Target, a PAAR domain-containing protein from an unclassified Variovorax: MHDLPPAERESQLSSGGSGLPVIRVGDKTTHGGFVIEGIDDFKIDGVPVSGVGHKVVCPRCFGVHQIAEGSARTVVHGIPIATESMKTTCGALLIASQKRFCLDPSTILTSRTGQAA

Starting nanobody, numbered sequentially along the chain: QVKLEESGGGLVQAGRSLRLSCAASEHLDNAVMMGWFRQAPGKERESVAVIVTMFGSLSYADSVKGRFTISRDNAKKTLYLQMNSLKPEDTAVYYCAALFLRPGTYISWGQGTQVTVSS

The predicted pose of the binder on its target:
């Protein structure tokens, strides 16, 4: 079930705010990896936004890992949206390429083991 | 699934060079990452050199920087590792690997080639 209609989703993100930038497909990690999945109908600048459970490839840990953390407040199609500085399952930190659209990451959901961050 | 086969390993004196090759059964240009790994006796497998193909970026282990060079030839479906200034601590079984996303996500590993560096 969709949280918002596709046409309205980009407008729900804060612009120039005090939070942390939202992660999208193609964004890098501190291990030199990058995000390869996102929400196809929720985009910033034509690029899908990514969240908990979305796949990340990692050259250091070589393999497919997942985004492990996301916002408790901003959930799209049941997927908590990830921001810069949130973790992957291999321990890397996400690095946003865009800096305009941000979220307050005050409450973080963790998917891998069901544990709080 | 794409199959990988390493070659070029052997016994070599310290200070010398070897070039490893990894032949793929199909095109490597569909891999999102490809690279070389090694496992010395009693140790965990470690990353040596990786190409992230989408960005063309290279990653090297600190212990091999400036001595080893990863490269590829897409037309020949081959990944290479040029190993210069070899040291006894480079002794290991060397594996190539490639990560593919289609038709589903999988990693193909080669069977390994032994490199032994004598003092």
């Amino acid at each position: 079930m969709h949280d918002l209609p596709p046409a309205e989703r980009e407008s729900q993100l804060s612009s120039g705010g005090s939070g942390l930038p939202v992660i999208r497909v193609g964004d890098k990690t501190t291990h030199g990896g990058f995000v390869i999945e996102g929400i196809d109908d929720f985009k910033i600048d034509g690029v899908p936004v990514s969240g908990v459970g979305h796949k990340v490839v990692c050259p250091r840990c070589f393999g497919v890992h997942q985004i492990a953390e996301g916002s408790a407040r901003t959930v799209v199609h049941g997927i908590p949206i990830a921001t810069e500085s949130m973790k992957t399952t291999c321990g890397a930190l996400l690095i946003a390429s865009q800096k305009r659209f941000c979220l307050d990451p005050s409450t973080i959901l963790t998917s891998r083991t069901g544990q709080a961050a | 699934q794409v199959k990988l086969e390493e070659s070029g390993g052997g016994l070599v004196q310290a200070g010398r060079s070897l070039r490893l090759s990894c032949a793929a059964s199909e095109h490597l240009d569909n891999a999102v990452m490809m690279g070389w790994f090694r496992q010395a006796p009693g140790k965990e497998r470690e990353s040596v050199a990786v190409i992230v193909t989408m960005f063309g970026s290279l990653s090297y282990a600190d212990s091999v920087k400036g001595r080893f060079t990863i490269s590829r030839d897409n037309a020949k479906k081959t990944l290479y590792l040029q190993m210069n200034s070899l040291k006894p601590e480079d002794t290991a079984v060397y594996y190539c690997a490639a990560l593919f996303l289609r038709p589903g996500t999988y990693i193909s590993w080669g069977q390994g080639t032994q490199v032994t560096v004598s003092s």

All structures and binding outcomes here come from computation, and none has been measured.

## Design 1

Q: What do M54Y and A98L do to the starting nanobody?

A: Predicted binding is essentially unchanged. In CDR2, Tyr54 lies against target Phe34 as Met54 did. In CDR3, Ala98 only grazes target Phe62, and Leu98 finds no consistent partner. The starting sequence remains the baseline.

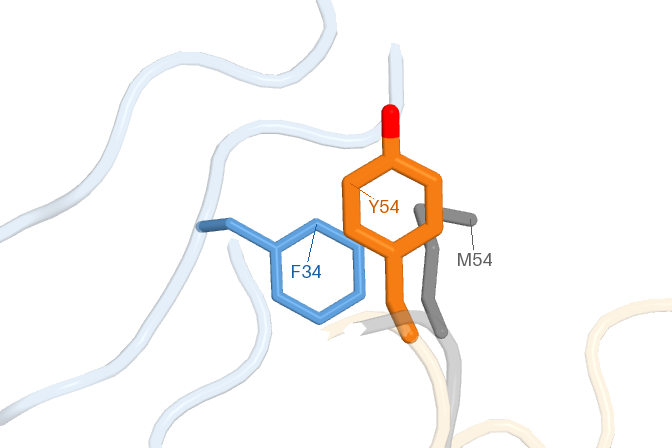
M54Y beside target Phe34, with the old side chain gray, the new one orange and target residues blue. Each close-up shows one of several predicted models, with close polar atoms joined by dashes; the description keeps to bonds found in a majority of the models.

## Design 2

Q: How does the nanobody fare with L99K and L101P in CDR3?

A: The pair is predicted to impair binding. In the baseline, Leu99 covers target Phe62, Gly63 and Val64, while Leu101 meets target Ile36. The variant cannot be placed reliably. A charge on a nonpolar patch or a proline constraining the loop could be responsible, and neither is kept.

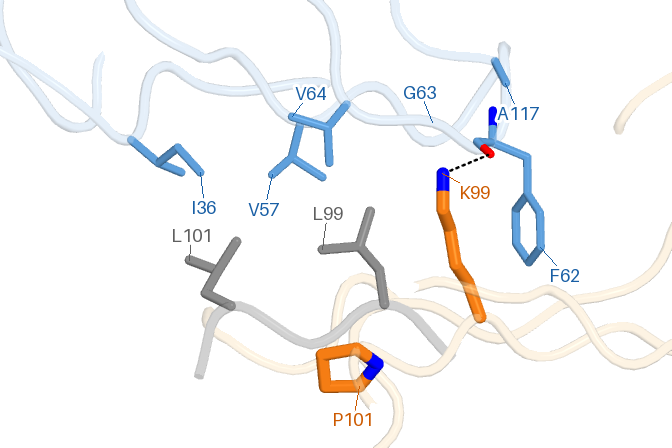
L99K and L101P with target Ile36, Phe62, Gly63 and Val64.

## Design 3

Q: What follows from V52I and F55L in CDR2?

A: Together they are predicted to improve binding. Ile52 keeps valine's contacts with target Phe34 and Pro59, and its extra carbon may fill that space better. Leu55 retains target Phe34 but gives up phenylalanine's contact with target Lys28. Neither substitution can be credited alone, and both enter the baseline.

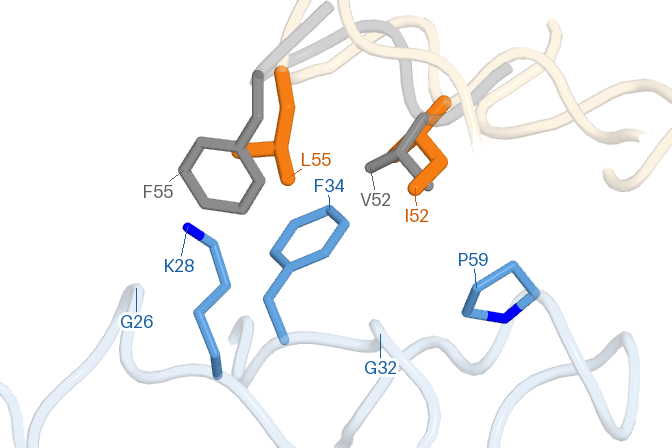
V52I and F55L near target Lys28, Phe34 and Pro59.

## Design 4

Q: What happens with L55V and I107L?

A: They are predicted to impair binding. Val55 loses target Phe34, perhaps because it is too short, while Leu107 in CDR3 still meets target Phe62. The nanobody also shifts, separating its Val50 from target Phe62 and its Ile52 and Ser59 from target Pro59. The baseline stands.

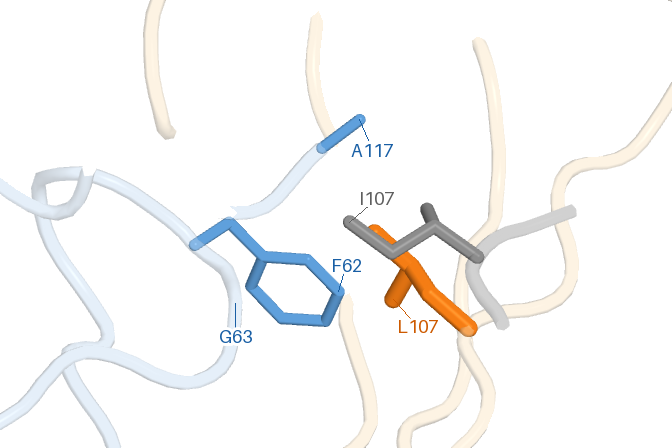
I107L beside target Phe62 and Gly63.

## Design 5

Q: What is the effect of V50L with L99I?

A: This combination is predicted to impair binding and is dropped. Val50 in CDR2 bridges target Pro59 and Phe62, but Leu50 reaches only Pro59, a contact that binder Ser59 loses. Ile99 keeps leucine's partners. The losses suggest a poorer fit around position 50, though either substitution could contribute.

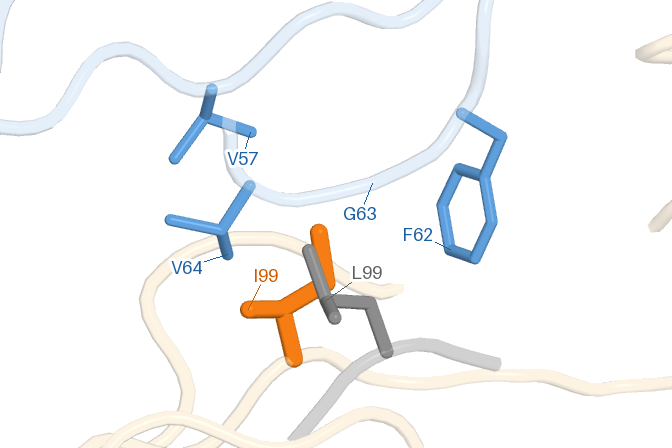
L99I with target Val57, Phe62, Gly63 and Val64.

## Design 6

Q: How do I52K and A98L affect the baseline?

A: They are predicted to impair binding severely, and no dependable pose emerges. Ile52 sits against target Phe34 and Pro59, nonpolar rings that offer lysine no countercharge. Since A98L was tolerated in Design 1, Lys52 is the likelier cause. Both are discarded.

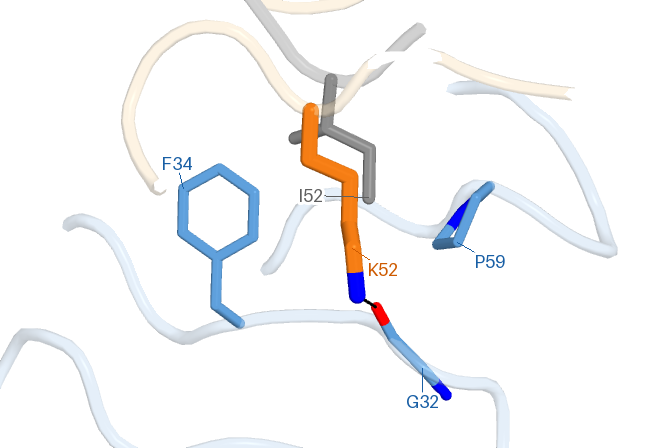
I52K near target Gly32, Phe34 and Pro59.

## Design 7

Q: Where do V32L and S59A lead?

A: The pair is predicted to impair binding, so the baseline stays. In CDR1, Val32 rests against target Val57, which Leu32 only brushes, suggesting that a longer side chain need not fit more closely. In CDR2, Ala59 preserves serine's contact with target Pro59, although losing the hydroxyl may also matter.

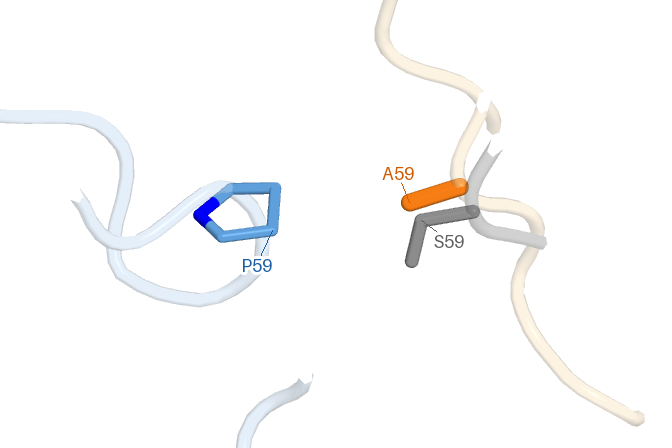
S59A beside target Pro59.

## Design 8

Q: What comes of I52V and I107T?

A: Predicted binding stays about level, and the baseline is retained. Val52 touches target Phe34 and Pro59 just as isoleucine does, and Thr107 keeps target Phe62. All these side chains branch at the beta carbon, so preserved shape may explain the tolerance.

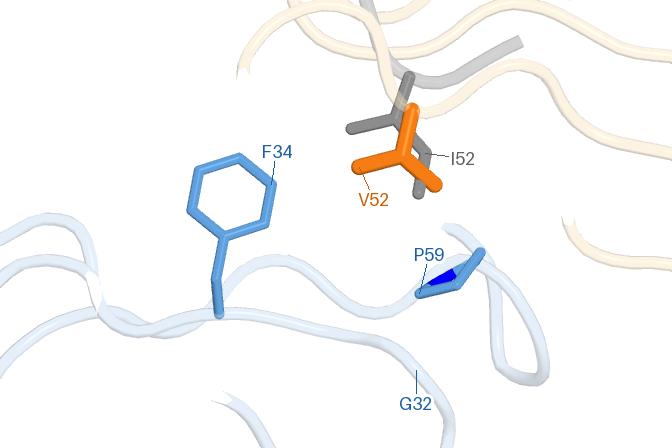
I52V near target Gly32, Phe34 and Pro59.

## Design 9

Q: How does CDR3 respond to A97S and L99E?

A: These are predicted to impair binding sharply and are not kept. Ala97 and Leu99 both contact target Phe62 in the baseline, whereas the variant has no reliable placement. Burying a hydroxyl and a negative charge against that ring would probably cost favorable interactions with water.

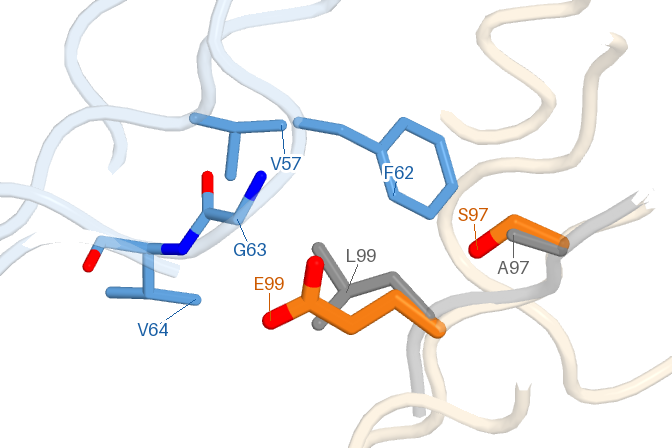
A97S and L99E laid onto the baseline pose, with target Val57, Phe62, Gly63 and Val64.

## Design 10

Q: What do V50F and A98Y do?

A: The two aromatics are predicted to impair binding greatly, leaving the pose uncertain. Val50 already contacts target Pro59 and Phe62, and Ala98 lies at the edge of Phe62, so larger rings may crowd the interface or disturb the nanobody itself. Neither is adopted.

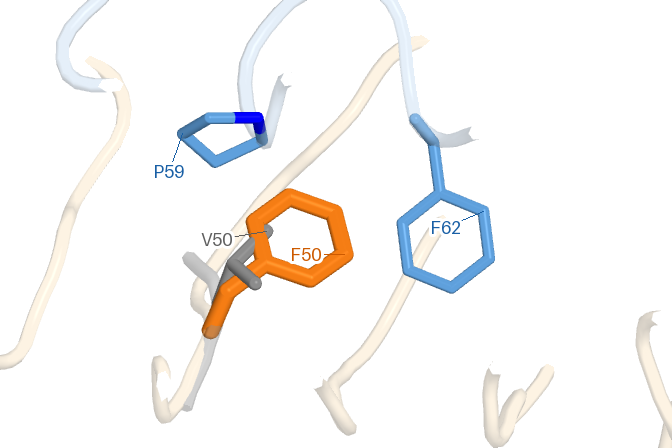
V50F beside target Pro59 and Phe62.

## Design 11

Q: What results from D29S and L55F?

A: This design is predicted to improve binding and becomes the baseline. Leu55 touches only target Phe34, while the restored Phe55 spreads across target Gly26, Phe34 and Ile36. Binder Ser57 gains target Phe34 as Met54 loses it. The broader coverage plausibly helps, but an indirect effect of D29S in CDR1 remains possible, even though neither Asp29 nor Ser29 holds a lasting contact.

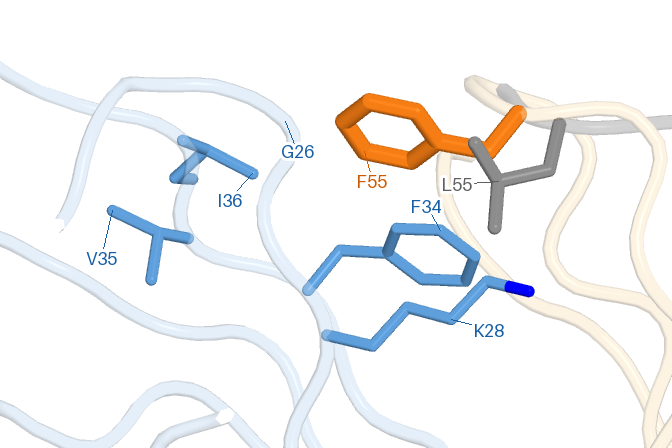
L55F with target Gly26, Lys28, Phe34 and Ile36.

## Design 12

Q: How do M34L and L99A compare with the baseline?

A: They are predicted to impair binding. In CDR1, Leu34 skims target Phe62 as methionine did. Ala99 keeps Phe62 but loses target Gly63 and Val64, and binder Met33 loses target Pro59. Binder Leu101 picks up target Lys55 and Val64, apparently too little compensation. The baseline holds.

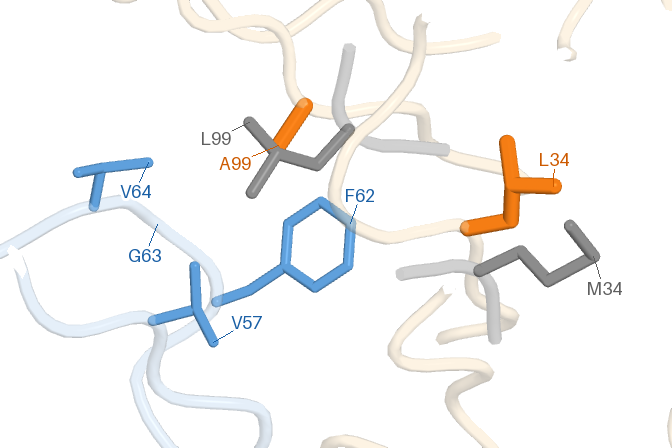
L99A and M34L with target Val57, Phe62, Gly63 and Val64.

## Design 13

Q: What happens when I52L joins F55Y?

A: The pair is predicted to impair binding strongly and is set aside. Leu52 still contacts target Phe34 and Pro59, but Tyr55 keeps only Phe34, losing target Gly26 and Ile36. Its hydroxyl may prevent the ring from settling there, though the altered branching at position 52 could also matter.

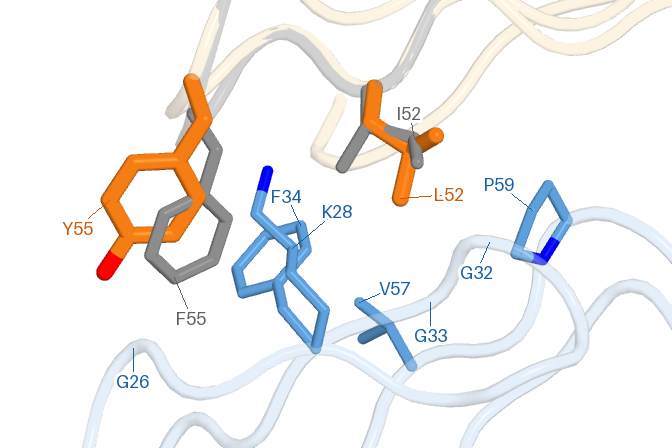
I52L and F55Y near target Gly26, Phe34 and Pro59.

## Design 14

Q: What is the outcome of F55L with L99I?

A: These are predicted to impair binding markedly. Leu55 keeps target Phe34 but trades target Gly26 and Ile36 for Lys28, while Ile99 exchanges target Val64 for Val57. Binder Met54 regains target Phe34, but binder Ser57 loses it and binder Ser59 leaves target Pro59. F55L accompanied a gain in Design 3, so its effect may depend on the surrounding sequence, or L99I may carry the cost. Neither is kept.

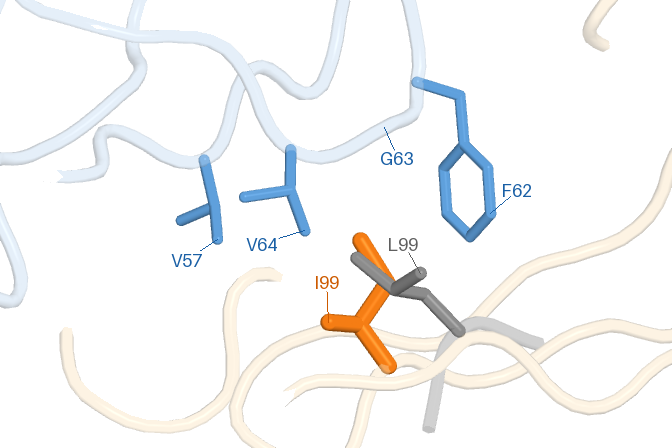
L99I with target Val57, Phe62, Gly63 and Val64.

## Design 15

Q: What do V50I and S59A bring?

A: They are predicted to impair binding substantially, and the baseline is unchanged. Ile50 retains target Pro59 and Phe62, but Ala59 loses hold of Pro59. The nanobody's framework Ser47 also loses its hydrogen bond to the backbone of target Pro59. Extra bulk at position 50 or the missing hydroxyl may unsettle this area.

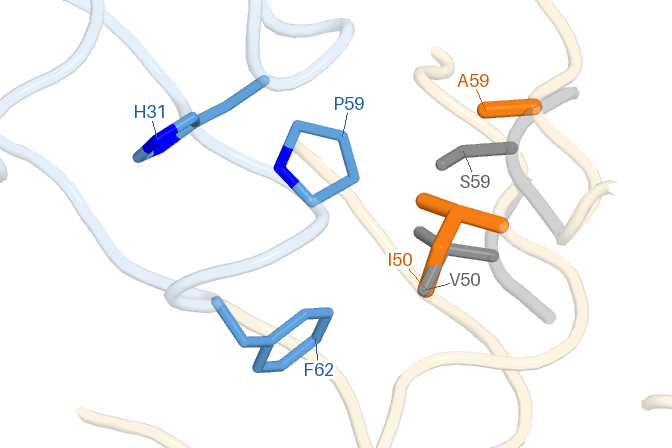
V50I and S59A near target His31, Pro59 and Phe62.

## Design 16

Q: How does the nanobody fare with L99S and I107W?

A: The pair is predicted to impair binding heavily, with no trustworthy pose. Leu99 and Ile107 both meet target Phe62 in the baseline. Serine probably removes useful nonpolar surface, while tryptophan may be too large. Both are dropped.

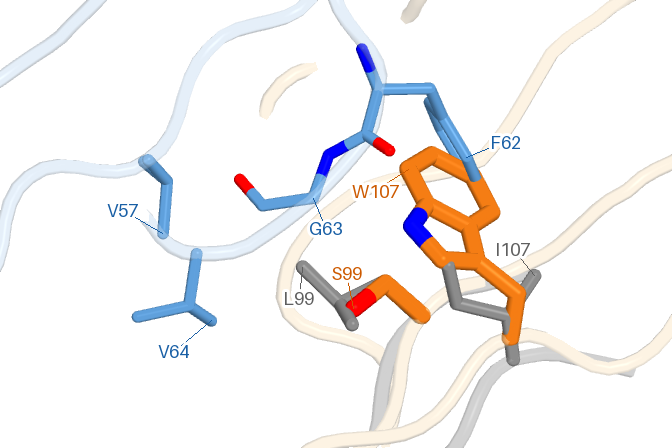
L99S and I107W laid onto the baseline pose, with target Val57, Phe62, Gly63 and Val64.

## The best design

Design 11 is best overall: QVKLEESGGGLVQAGRSLRLSCAASEHLSNAVMMGWFRQAPGKERESVAVIITMFGSLSYADSVKGRFTISRDNAKKTLYLQMNSLKPEDTAVYYCAALFLRPGTYISWGQGTQVTVSS

It differs from the start by D29S and V52I, since position 55 returns to phenylalanine. It is predicted to bind far better than the start, with moderate confidence in the modelled interface.

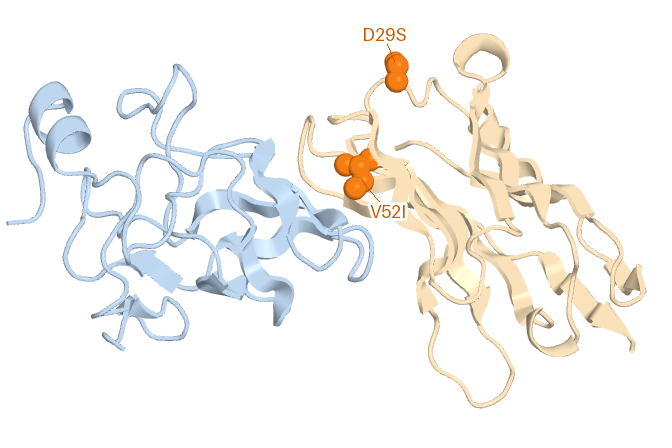
The final complex, with the target pale blue, the binder pale orange and side chains that differ from the start as orange spheres.

## What this target wants

The predictions favor close nonpolar contact in two neighboring areas. Target Phe62 is surrounded by binder Met33, Phe37, Val50, Ala97, Leu99, Ile107 and Trp109, with Leu99 extending to target Gly63 and Val64. Target Phe34 is met by binder Ile52, Phe55 and Ser57, with Phe55 extending to target Gly26 and Ile36. Between them, target Pro59 contacts binder Met33, Val50, Ile52 and Ser59 and accepts a backbone hydrogen bond from binder Ser47.

On the binder, the predictions favor valine at 50, leucine at 99, serine at 59 and, alongside Ser29, phenylalanine at 55. Beta-branched residues suit 52 (isoleucine or valine) and 107 (isoleucine or threonine). They disfavor charge at 52 or 99, small residues at 99, added bulk at 50, valine or tyrosine at 55, and tryptophan at 107. Because every substitution is tested in a pair, these individual preferences remain inferences.